Interviewer: The target is the bacterial flagellar secretion chaperone FliS.

Target sequence: MNSAMEYRRVEINTSDKVRIVSLLYDGAISFMRMALQGIEDGDIVSKGLYIGKATSIVGELSSSLDMETGGEISPNLKRLYDFILDRLFHANMRNDRDAMDVAIKVLDVLRDAWKDIEKNQHCRPAVEGRPLGMGVRV

Starting nanobody, numbered sequentially along the chain: EVQLVESGGGLVQAGGSLRLSCAASGSILFIIISRWYRQAPGKQRELVASIDRGGSTSYVDSVKGRFTISRDNAENTLYLQMNSLKPEDTAVYYCWDLYFGGRLLSYWGQGTQVTVSS

This is the structural model for those sequences.
């Protein structure tokens, strides 16, 4: 009996969420780079496989995004995820390396923002109040 | 489907060493976090060690400096090197993976017995 198939929502404590999001970004970027290699090599099977995996991760991020705090930050993150999904679709349909490069760059910027929030949780001076505008609700 | 199989348990004298392995089988895997847990008779299952995809590790205080968690990506295998074993380390050891395969899923292994005699 594999009870993990019946419990799709993993019990993740609140302190793990930022780390899990960061690890998901790492995975999605890795798959996007593998898909980009597939486009460059003319390997359509590999391209489709890795774009599919990246799309699944970004879709999970979009569906798991906490919109409960409201404000423009969470909707802005959802728009960025939708943009990435659109770029992945075009990269797949047209073997468009530029669309893939843009998707990678946007997600990489988001990953750096999450990592900055992790680092600054303890002693960030409230000089500019910028952490509130980064789209991270933690 | 993913299946986790632990091995390397057994009987060892205090001060000895064991190396546990946890082999993942199944489809293509994207592992996010891997952990070892243990459950001694009559006690609740406790976290022993954790390693994430980036290589960051953590340990429960009682095993720090004695146990080392590691992952061999080429072999798709999780390890727990257990040195300077004590009778208090006697437990069934379980591996646990959090992975992504379309959604977040977790799997438990069946467990391997570790018995440390004095």

Designer: Every structure here is computed, and every statement about binding rests on a predicted interface score, not a measurement.

Interviewer: What does the first trial, Leu105→Ala in the binder's CDR3, do?

Designer: It scores level with the starting design, which remains the reference. The leucine only grazes the target's Arg8 and Val10, so little seems lost when alanine makes no stable contact.

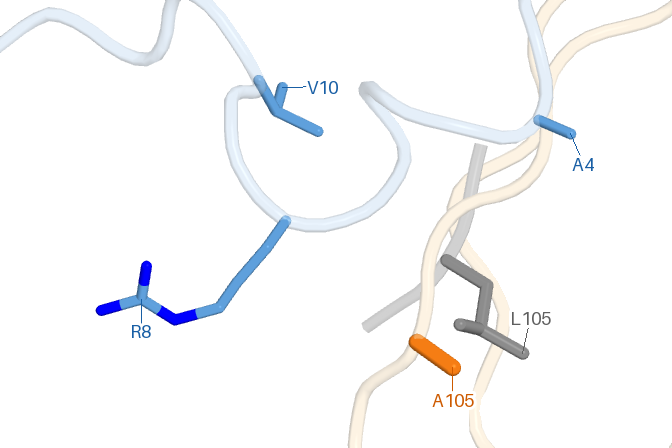
Leu105→Ala near target Arg8 and Val10, with the old side chain gray, the new one orange and target residues blue. Dashes in these pictures mark polar contacts in a single prediction; a bond that most other predictions lack is treated as absent in the text.

Interviewer: What about Phe30→Leu in CDR1, Arg53→Asn in CDR2 and Phe100→Leu in CDR3?

Designer: Another tie, so none is kept. Leu30 still rests on target Gly27 and Phe31, while Leu100 keeps target Ile57 and Glu60 but loses Ser56. Asn53 hydrogen-bonds to the backbone of target Leu23, which arginine only brushed. The binder shifts, gaining packing through Leu29 but losing Arg35's salt bridge to target Asp16. Gains and losses may cancel.

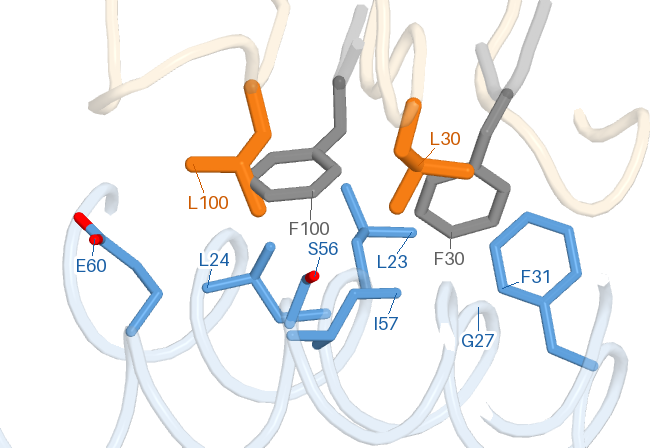
Phe30→Leu and Phe100→Leu with target Gly27, Phe31, Ile57 and Glu60.

Interviewer: And Gly54→Asn in CDR2?

Designer: That scores above the reference and replaces it. Glycine has no lasting contact, whereas asparagine's amide hydrogen-bonds to Asp26 on a target helix. Giving that carboxylate a partner probably explains the gain.

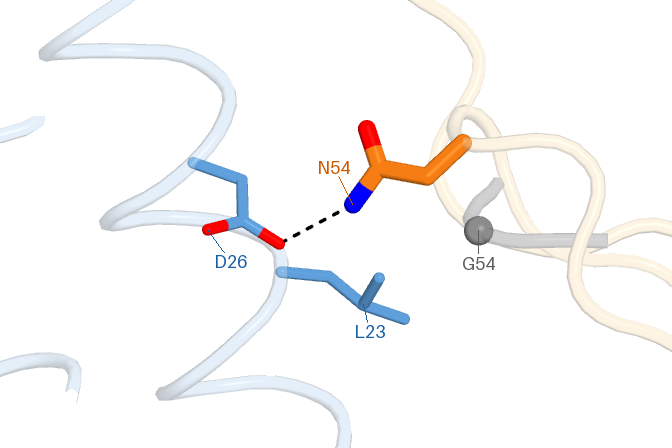
Gly54→Asn beside target Leu23 and Asp26.

Interviewer: How does Asn54→Lys compare?

Designer: The two score about equally, and asparagine stays. Lysine trades the hydrogen bond for a salt bridge with Asp26 and lies against Leu23, but also approaches the target's positive Lys115. Binder Leu104 adds a backbone hydrogen bond to target Glu60. Either a neutral or a charged partner seems to suit Asp26.

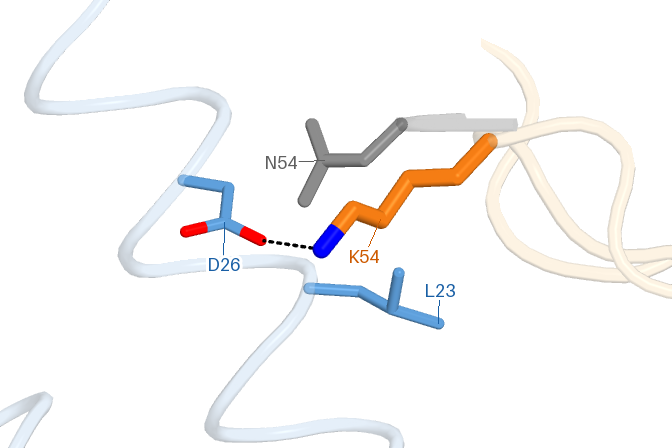
Asn54→Lys beside target Leu23 and Asp26.

Interviewer: What happens with Arg53→Lys and Phe100→Thr?

Designer: The pair is inferior by the score and is dropped. No reliable pose emerges. Arg53 only skims target Leu23 and Gly27, but Phe100 covers target Leu24, Ser56, Ile57 and Glu60. Small, polar threonine may leave that surface underfilled, though the lysine could also contribute.

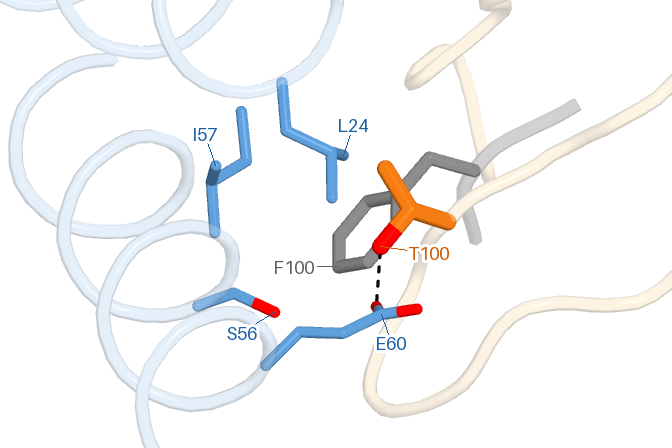
Phe100→Thr with target Leu24, Ser56, Ile57 and Glu60.

Interviewer: Ile33→Pro, in CDR1?

Designer: It scores far below the reference, and its placement is uncertain. Isoleucine sits against the target's Leu23. Proline restricts the backbone and lacks an amide hydrogen, so it may distort this stretch as well as disturb the hydrophobic contact.

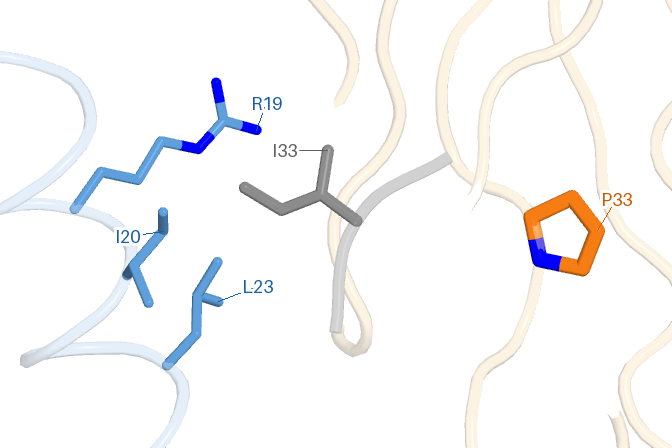
Ile33→Pro laid onto the earlier pose, with target Arg19, Ile20 and Leu23.

Interviewer: What of Phe30→Tyr with Ser50→Arg in CDR2?

Designer: Together they are far inferior by the score, with no dependable pose. Phe30 nestles against target Gly27, Phe31 and Ile57, a nonpolar patch where a hydroxyl may find no partner. Ser50 lies just within reach of target Arg19, which could repel another arginine. Either might be responsible.

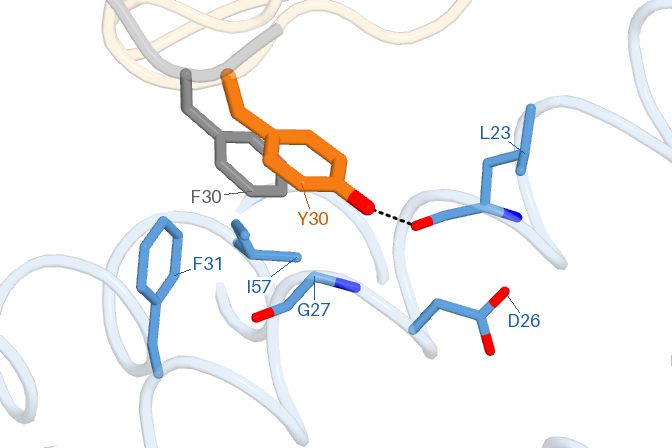
Phe30→Tyr with target Gly27, Phe31 and Ile57.

Interviewer: And Arg35→Thr in CDR1 with Tyr107→Trp in CDR3?

Designer: These also score far below the reference and cannot be placed with confidence. Arg35 forms a salt bridge with target Asp16, despite the like charge of Arg19 nearby, and threonine cannot replace that bridge. Tyr107 has no regular contact, but tryptophan's added bulk cannot be excluded as a cause.

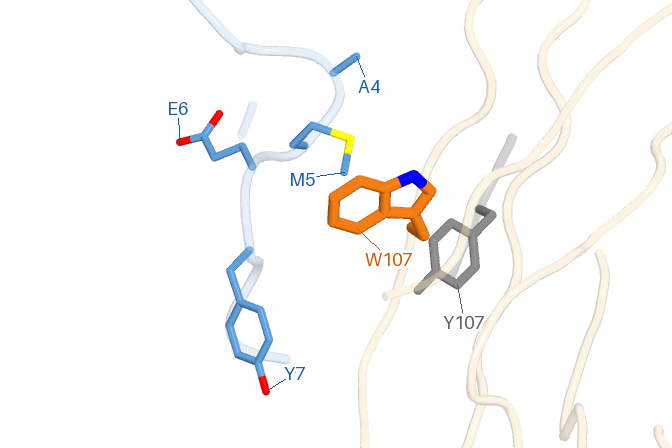
Tyr107→Trp near target Ala4, Met5, Glu6 and Tyr7.

Interviewer: How does Leu104→Val in CDR3 fare?

Designer: It is superior by the score and becomes the reference. Leucine touches target Ile20 and Leu24, while valine keeps only Leu24. The binder repositions, however, and its framework Trp108 meets Val10 in a target loop. The shorter side chain may let the whole surface settle better.

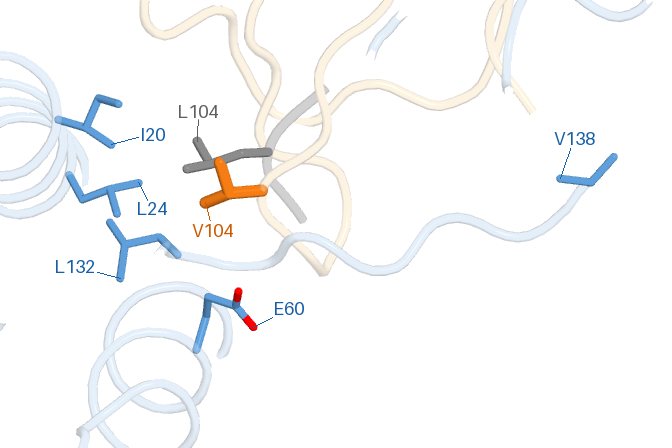
Leu104→Val with target Ile20, Leu24 and Glu60.

Interviewer: What about Leu29→Val in CDR1 with Tyr107→Leu?

Designer: The pair scores above the reference, and both carry forward. Val29 retains leucine's contact with target Lys53 and adds Phe31, a suitable neighbour for a nonpolar side chain. Leu107 gives up tyrosine's faint touch on target Tyr7, and Trp108 leaves Val10 as the pose moves. The Phe31 contact may help, but neither substitution is tested alone.

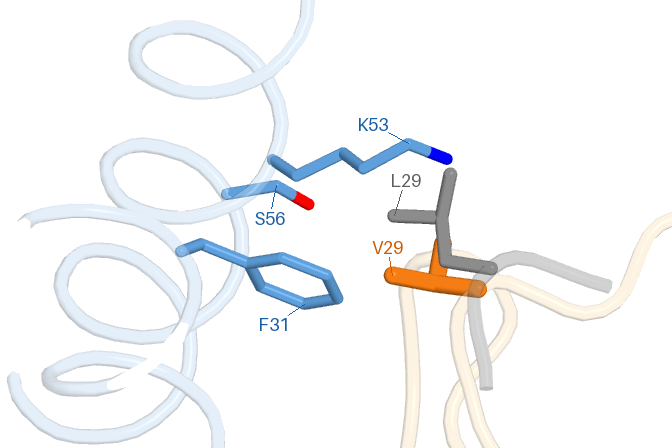
Leu29→Val with target Phe31, Lys53 and Ser56.

Interviewer: And Leu105→Arg?

Designer: The score is essentially unchanged, so leucine stays. The pose shifts, and a marginal contact with target Val10 disappears. Like alanine earlier, arginine finds no stable partner, suggesting that this position contributes little.

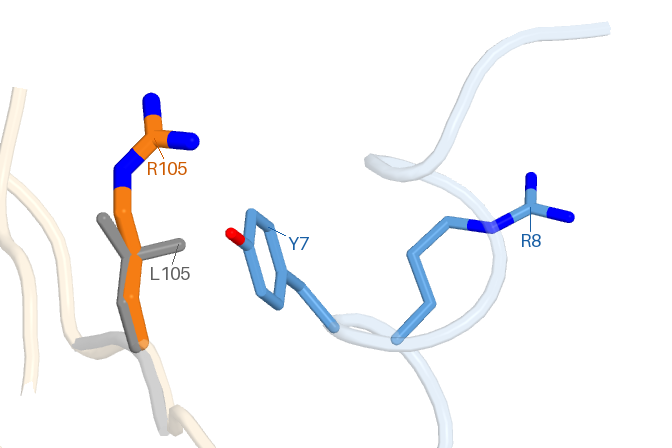
Leu105→Arg near target Tyr7 and Arg8.

Interviewer: What comes of Ile32→Trp in CDR1 and Ser106→Ile in CDR3?

Designer: That design scores far below the reference and has no trustworthy pose. Ile32 fits against target Leu23 and Leu24, where tryptophan may be too large. Ser106 lightly touches the target's Glu6, Tyr7, Arg8 and Val10, so isoleucine could cause crowding too.

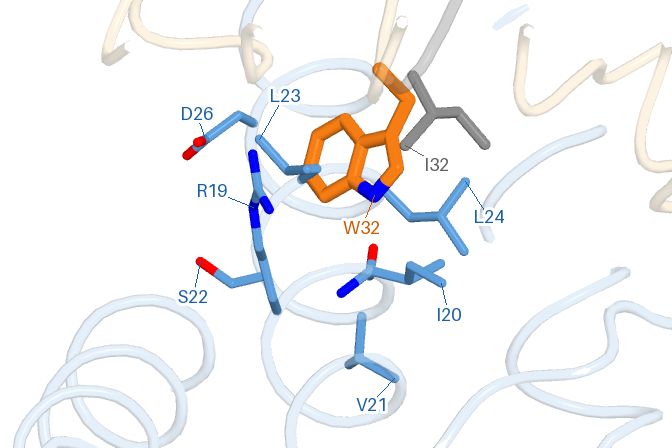
Ile32→Trp laid onto the earlier pose, with target Ile20, Leu23 and Leu24.

Interviewer: Suppose Phe30→Leu and Phe100→Leu return, now with Ser56→Asp in CDR2?

Designer: This combination is superior by the score, and all three enter the reference. Binder Asp56 forms a salt bridge with target Arg19, which serine hardly reached. The leucines cover less than the rings did: Leu30 keeps target Phe31 and Ile57, and Leu100 keeps Ile57 and Glu60. Binder Ile28 and Val29 gain backbone hydrogen bonds to target Lys53, although Val29 leaves Phe31 and Val104 leaves Leu24.

The new polar contacts plausibly help. Both leucines appeared in an earlier tie, but the background differed, so aspartate cannot take sole credit.

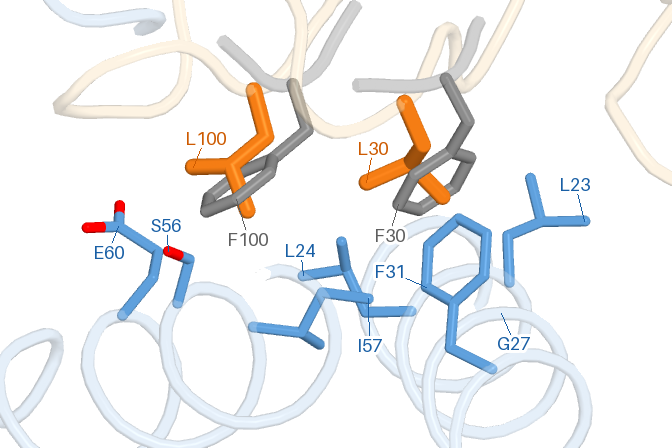
Phe30→Leu and Phe100→Leu with target Leu24, Phe31, Ile57 and Glu60.

Interviewer: Then Arg53→Met together with Leu105→Arg?

Designer: They score above the reference and are both kept. Binder Arg53 rests on target Gly27, whereas methionine's flexible, nonpolar chain lies along Leu23 and Asp26. Arg105 loses leucine's contact with target Tyr7. In the shifted pose, Trp108 meets target Arg8 and Val10, and binder Arg103 no longer sits near the like-charged target Arg9. Arg105 alone made no difference earlier, which points toward methionine without proving it.

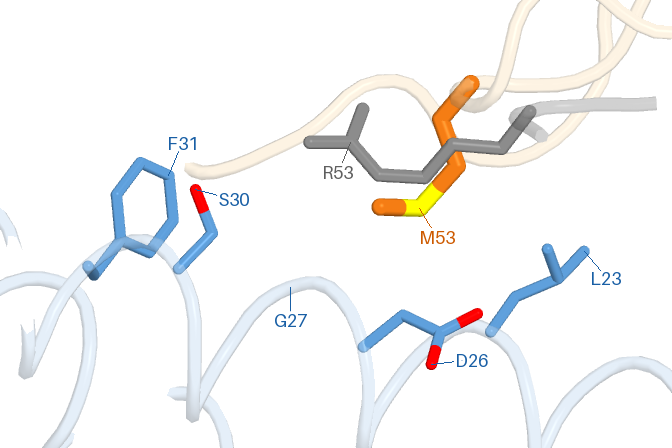
Arg53→Met with target Leu23, Asp26 and Gly27.

Interviewer: What about Ile28→Tyr in CDR1 with Asp56→Ser?

Designer: By the score this is far inferior, and the reference stands. Tyrosine loses isoleucine's slight contact with target Lys53. Binder Asp56 by now only grazes Arg19, as does serine, so these local changes explain little. The binder moves, restoring Arg35's bridge to Asp16 but taking Leu100 off target Ser56 and Trp108 off Val10. That lost packing may matter more.

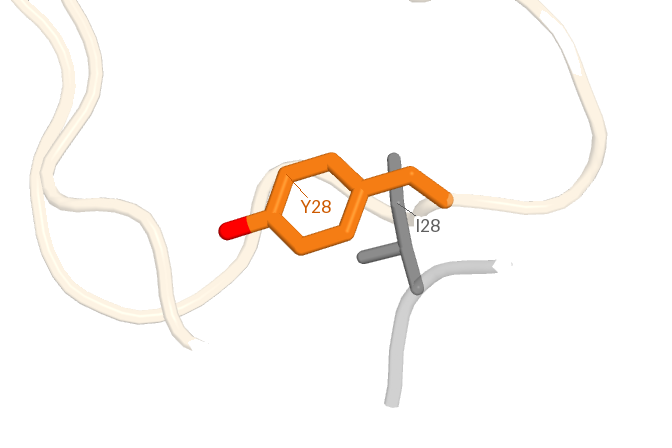
Ile28→Tyr, with the old binder laid onto the new pose and no target residue close enough to draw.

Interviewer: And Ser58→Asp in CDR2?

Designer: It scores on a par with the reference and is not kept. Neither residue holds a contact with the target. The pose shifts and binder Tyr37 reaches target Val10, without evident benefit.

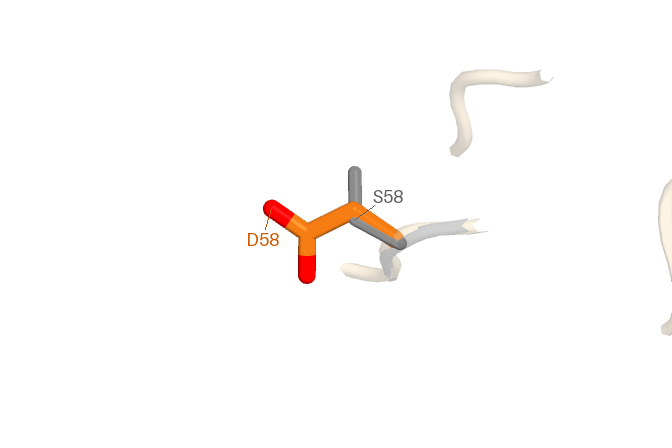
Ser58→Asp, with the old binder laid onto the new pose and no target residue close enough to draw.

Interviewer: How do Val29→Ser and Asn54→Tyr do?

Designer: They score far below the reference. Ser29 still touches and hydrogen-bonds to target Lys53, but loses valine's backbone bond and its packing on target Ser56. Tyr54 keeps a hydrogen bond to Asp26 and adds packing there and on Leu23. Yet the binder shifts: Leu100 slides from target Ser56 and Glu60 toward Phe31 and Lys53, and Arg103 loses its packing on Glu60. Displacing CDR3 may be the cost, which the returning Arg35–Asp16 bridge does not offset.

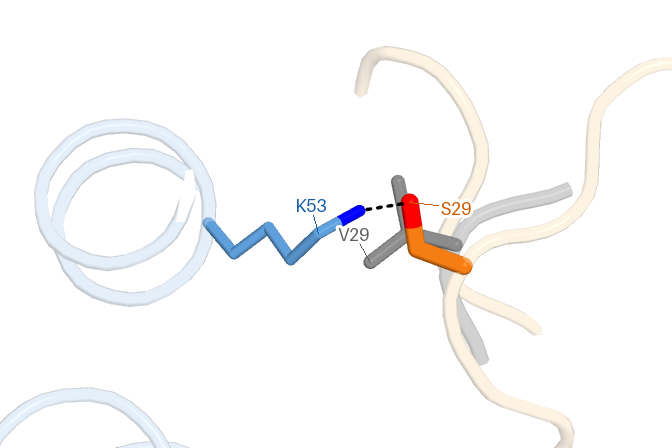
Val29→Ser beside target Lys53, with the old binder laid onto the new pose.

Interviewer: What about Asp52→Lys in CDR2 and Leu98→Val in CDR3?

Designer: The result is far inferior by the score. Asp52 forms a salt bridge with target Arg19, whereas lysine keeps the Leu23 contact but puts positive charge beside that arginine. Val98 scarcely reaches target Ile20, which leucine covers. Asn54 also loses its bond to Asp26, and Trp108 leaves Arg8 and Val10. Repulsion and poorer packing are both plausible causes.

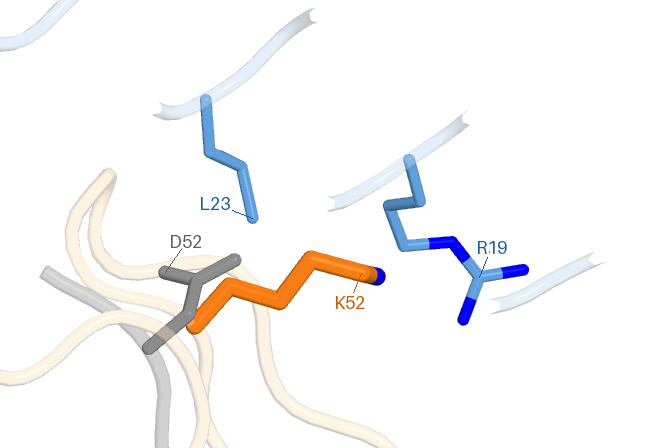
Asp52→Lys beside target Arg19 and Leu23.

Interviewer: Which design is best overall?

Designer: The reference established by Arg53→Met and Leu105→Arg. It also carries Leu29→Val, Phe30→Leu, Gly54→Asn, Ser56→Asp, Phe100→Leu, Leu104→Val and Tyr107→Leu. It scores far above the start, and its interface is predicted with confidence.

Its sequence: EVQLVESGGGLVQAGGSLRLSCAASGSIVLIIISRWYRQAPGKQRELVASIDMNGDTSYVDSVKGRFTISRDNAENTLYLQMNSLKPEDTAVYYCWDLYLGGRVRSLWGQGTQVTVSS

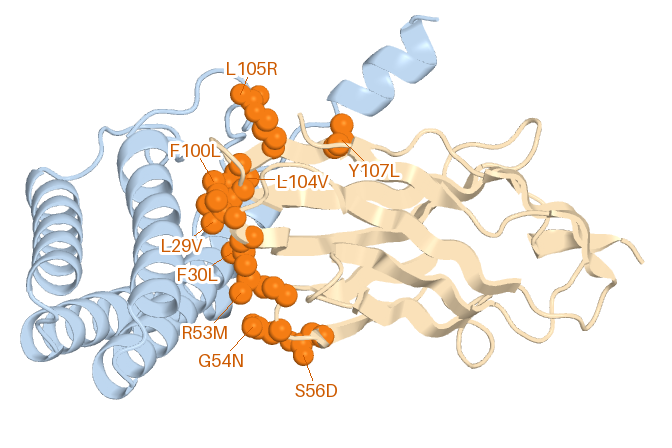
The final complex, with the target pale blue, the binder pale orange and side chains that differ from the start as orange spheres.

Interviewer: So what does FliS want from a binder?

Designer: The predictions favor medium-sized nonpolar side chains against its helices. Binder Ile32, Ile33 and Met53 gather around target Leu23, with Leu98 on Ile20 and Leu30 on Phe31. Binder Val29 meets target Lys53 and Ser56, Leu100 covers Ser56, Ile57 and Glu60, and Trp108 rests on Tyr7, Arg8 and Val10.

Around that packing, they favor matched polar partners: an acid at binder position 52 for target Arg19, and a hydrogen-bond donor such as Asn54 for Asp26. Target Glu60 takes a salt bridge from Arg103, which also hydrogen-bonds to Ser63, and a backbone hydrogen bond from Val104. Binder positions 58 and 105 appear tolerant.

They disfavor proline at binder position 33. Less certainly, because these changes came in pairs, they argue against new positive charge near target Arg19, larger aromatics at binder positions 28, 30, 32 and 54, and small polar residues at 29, 35 and 100.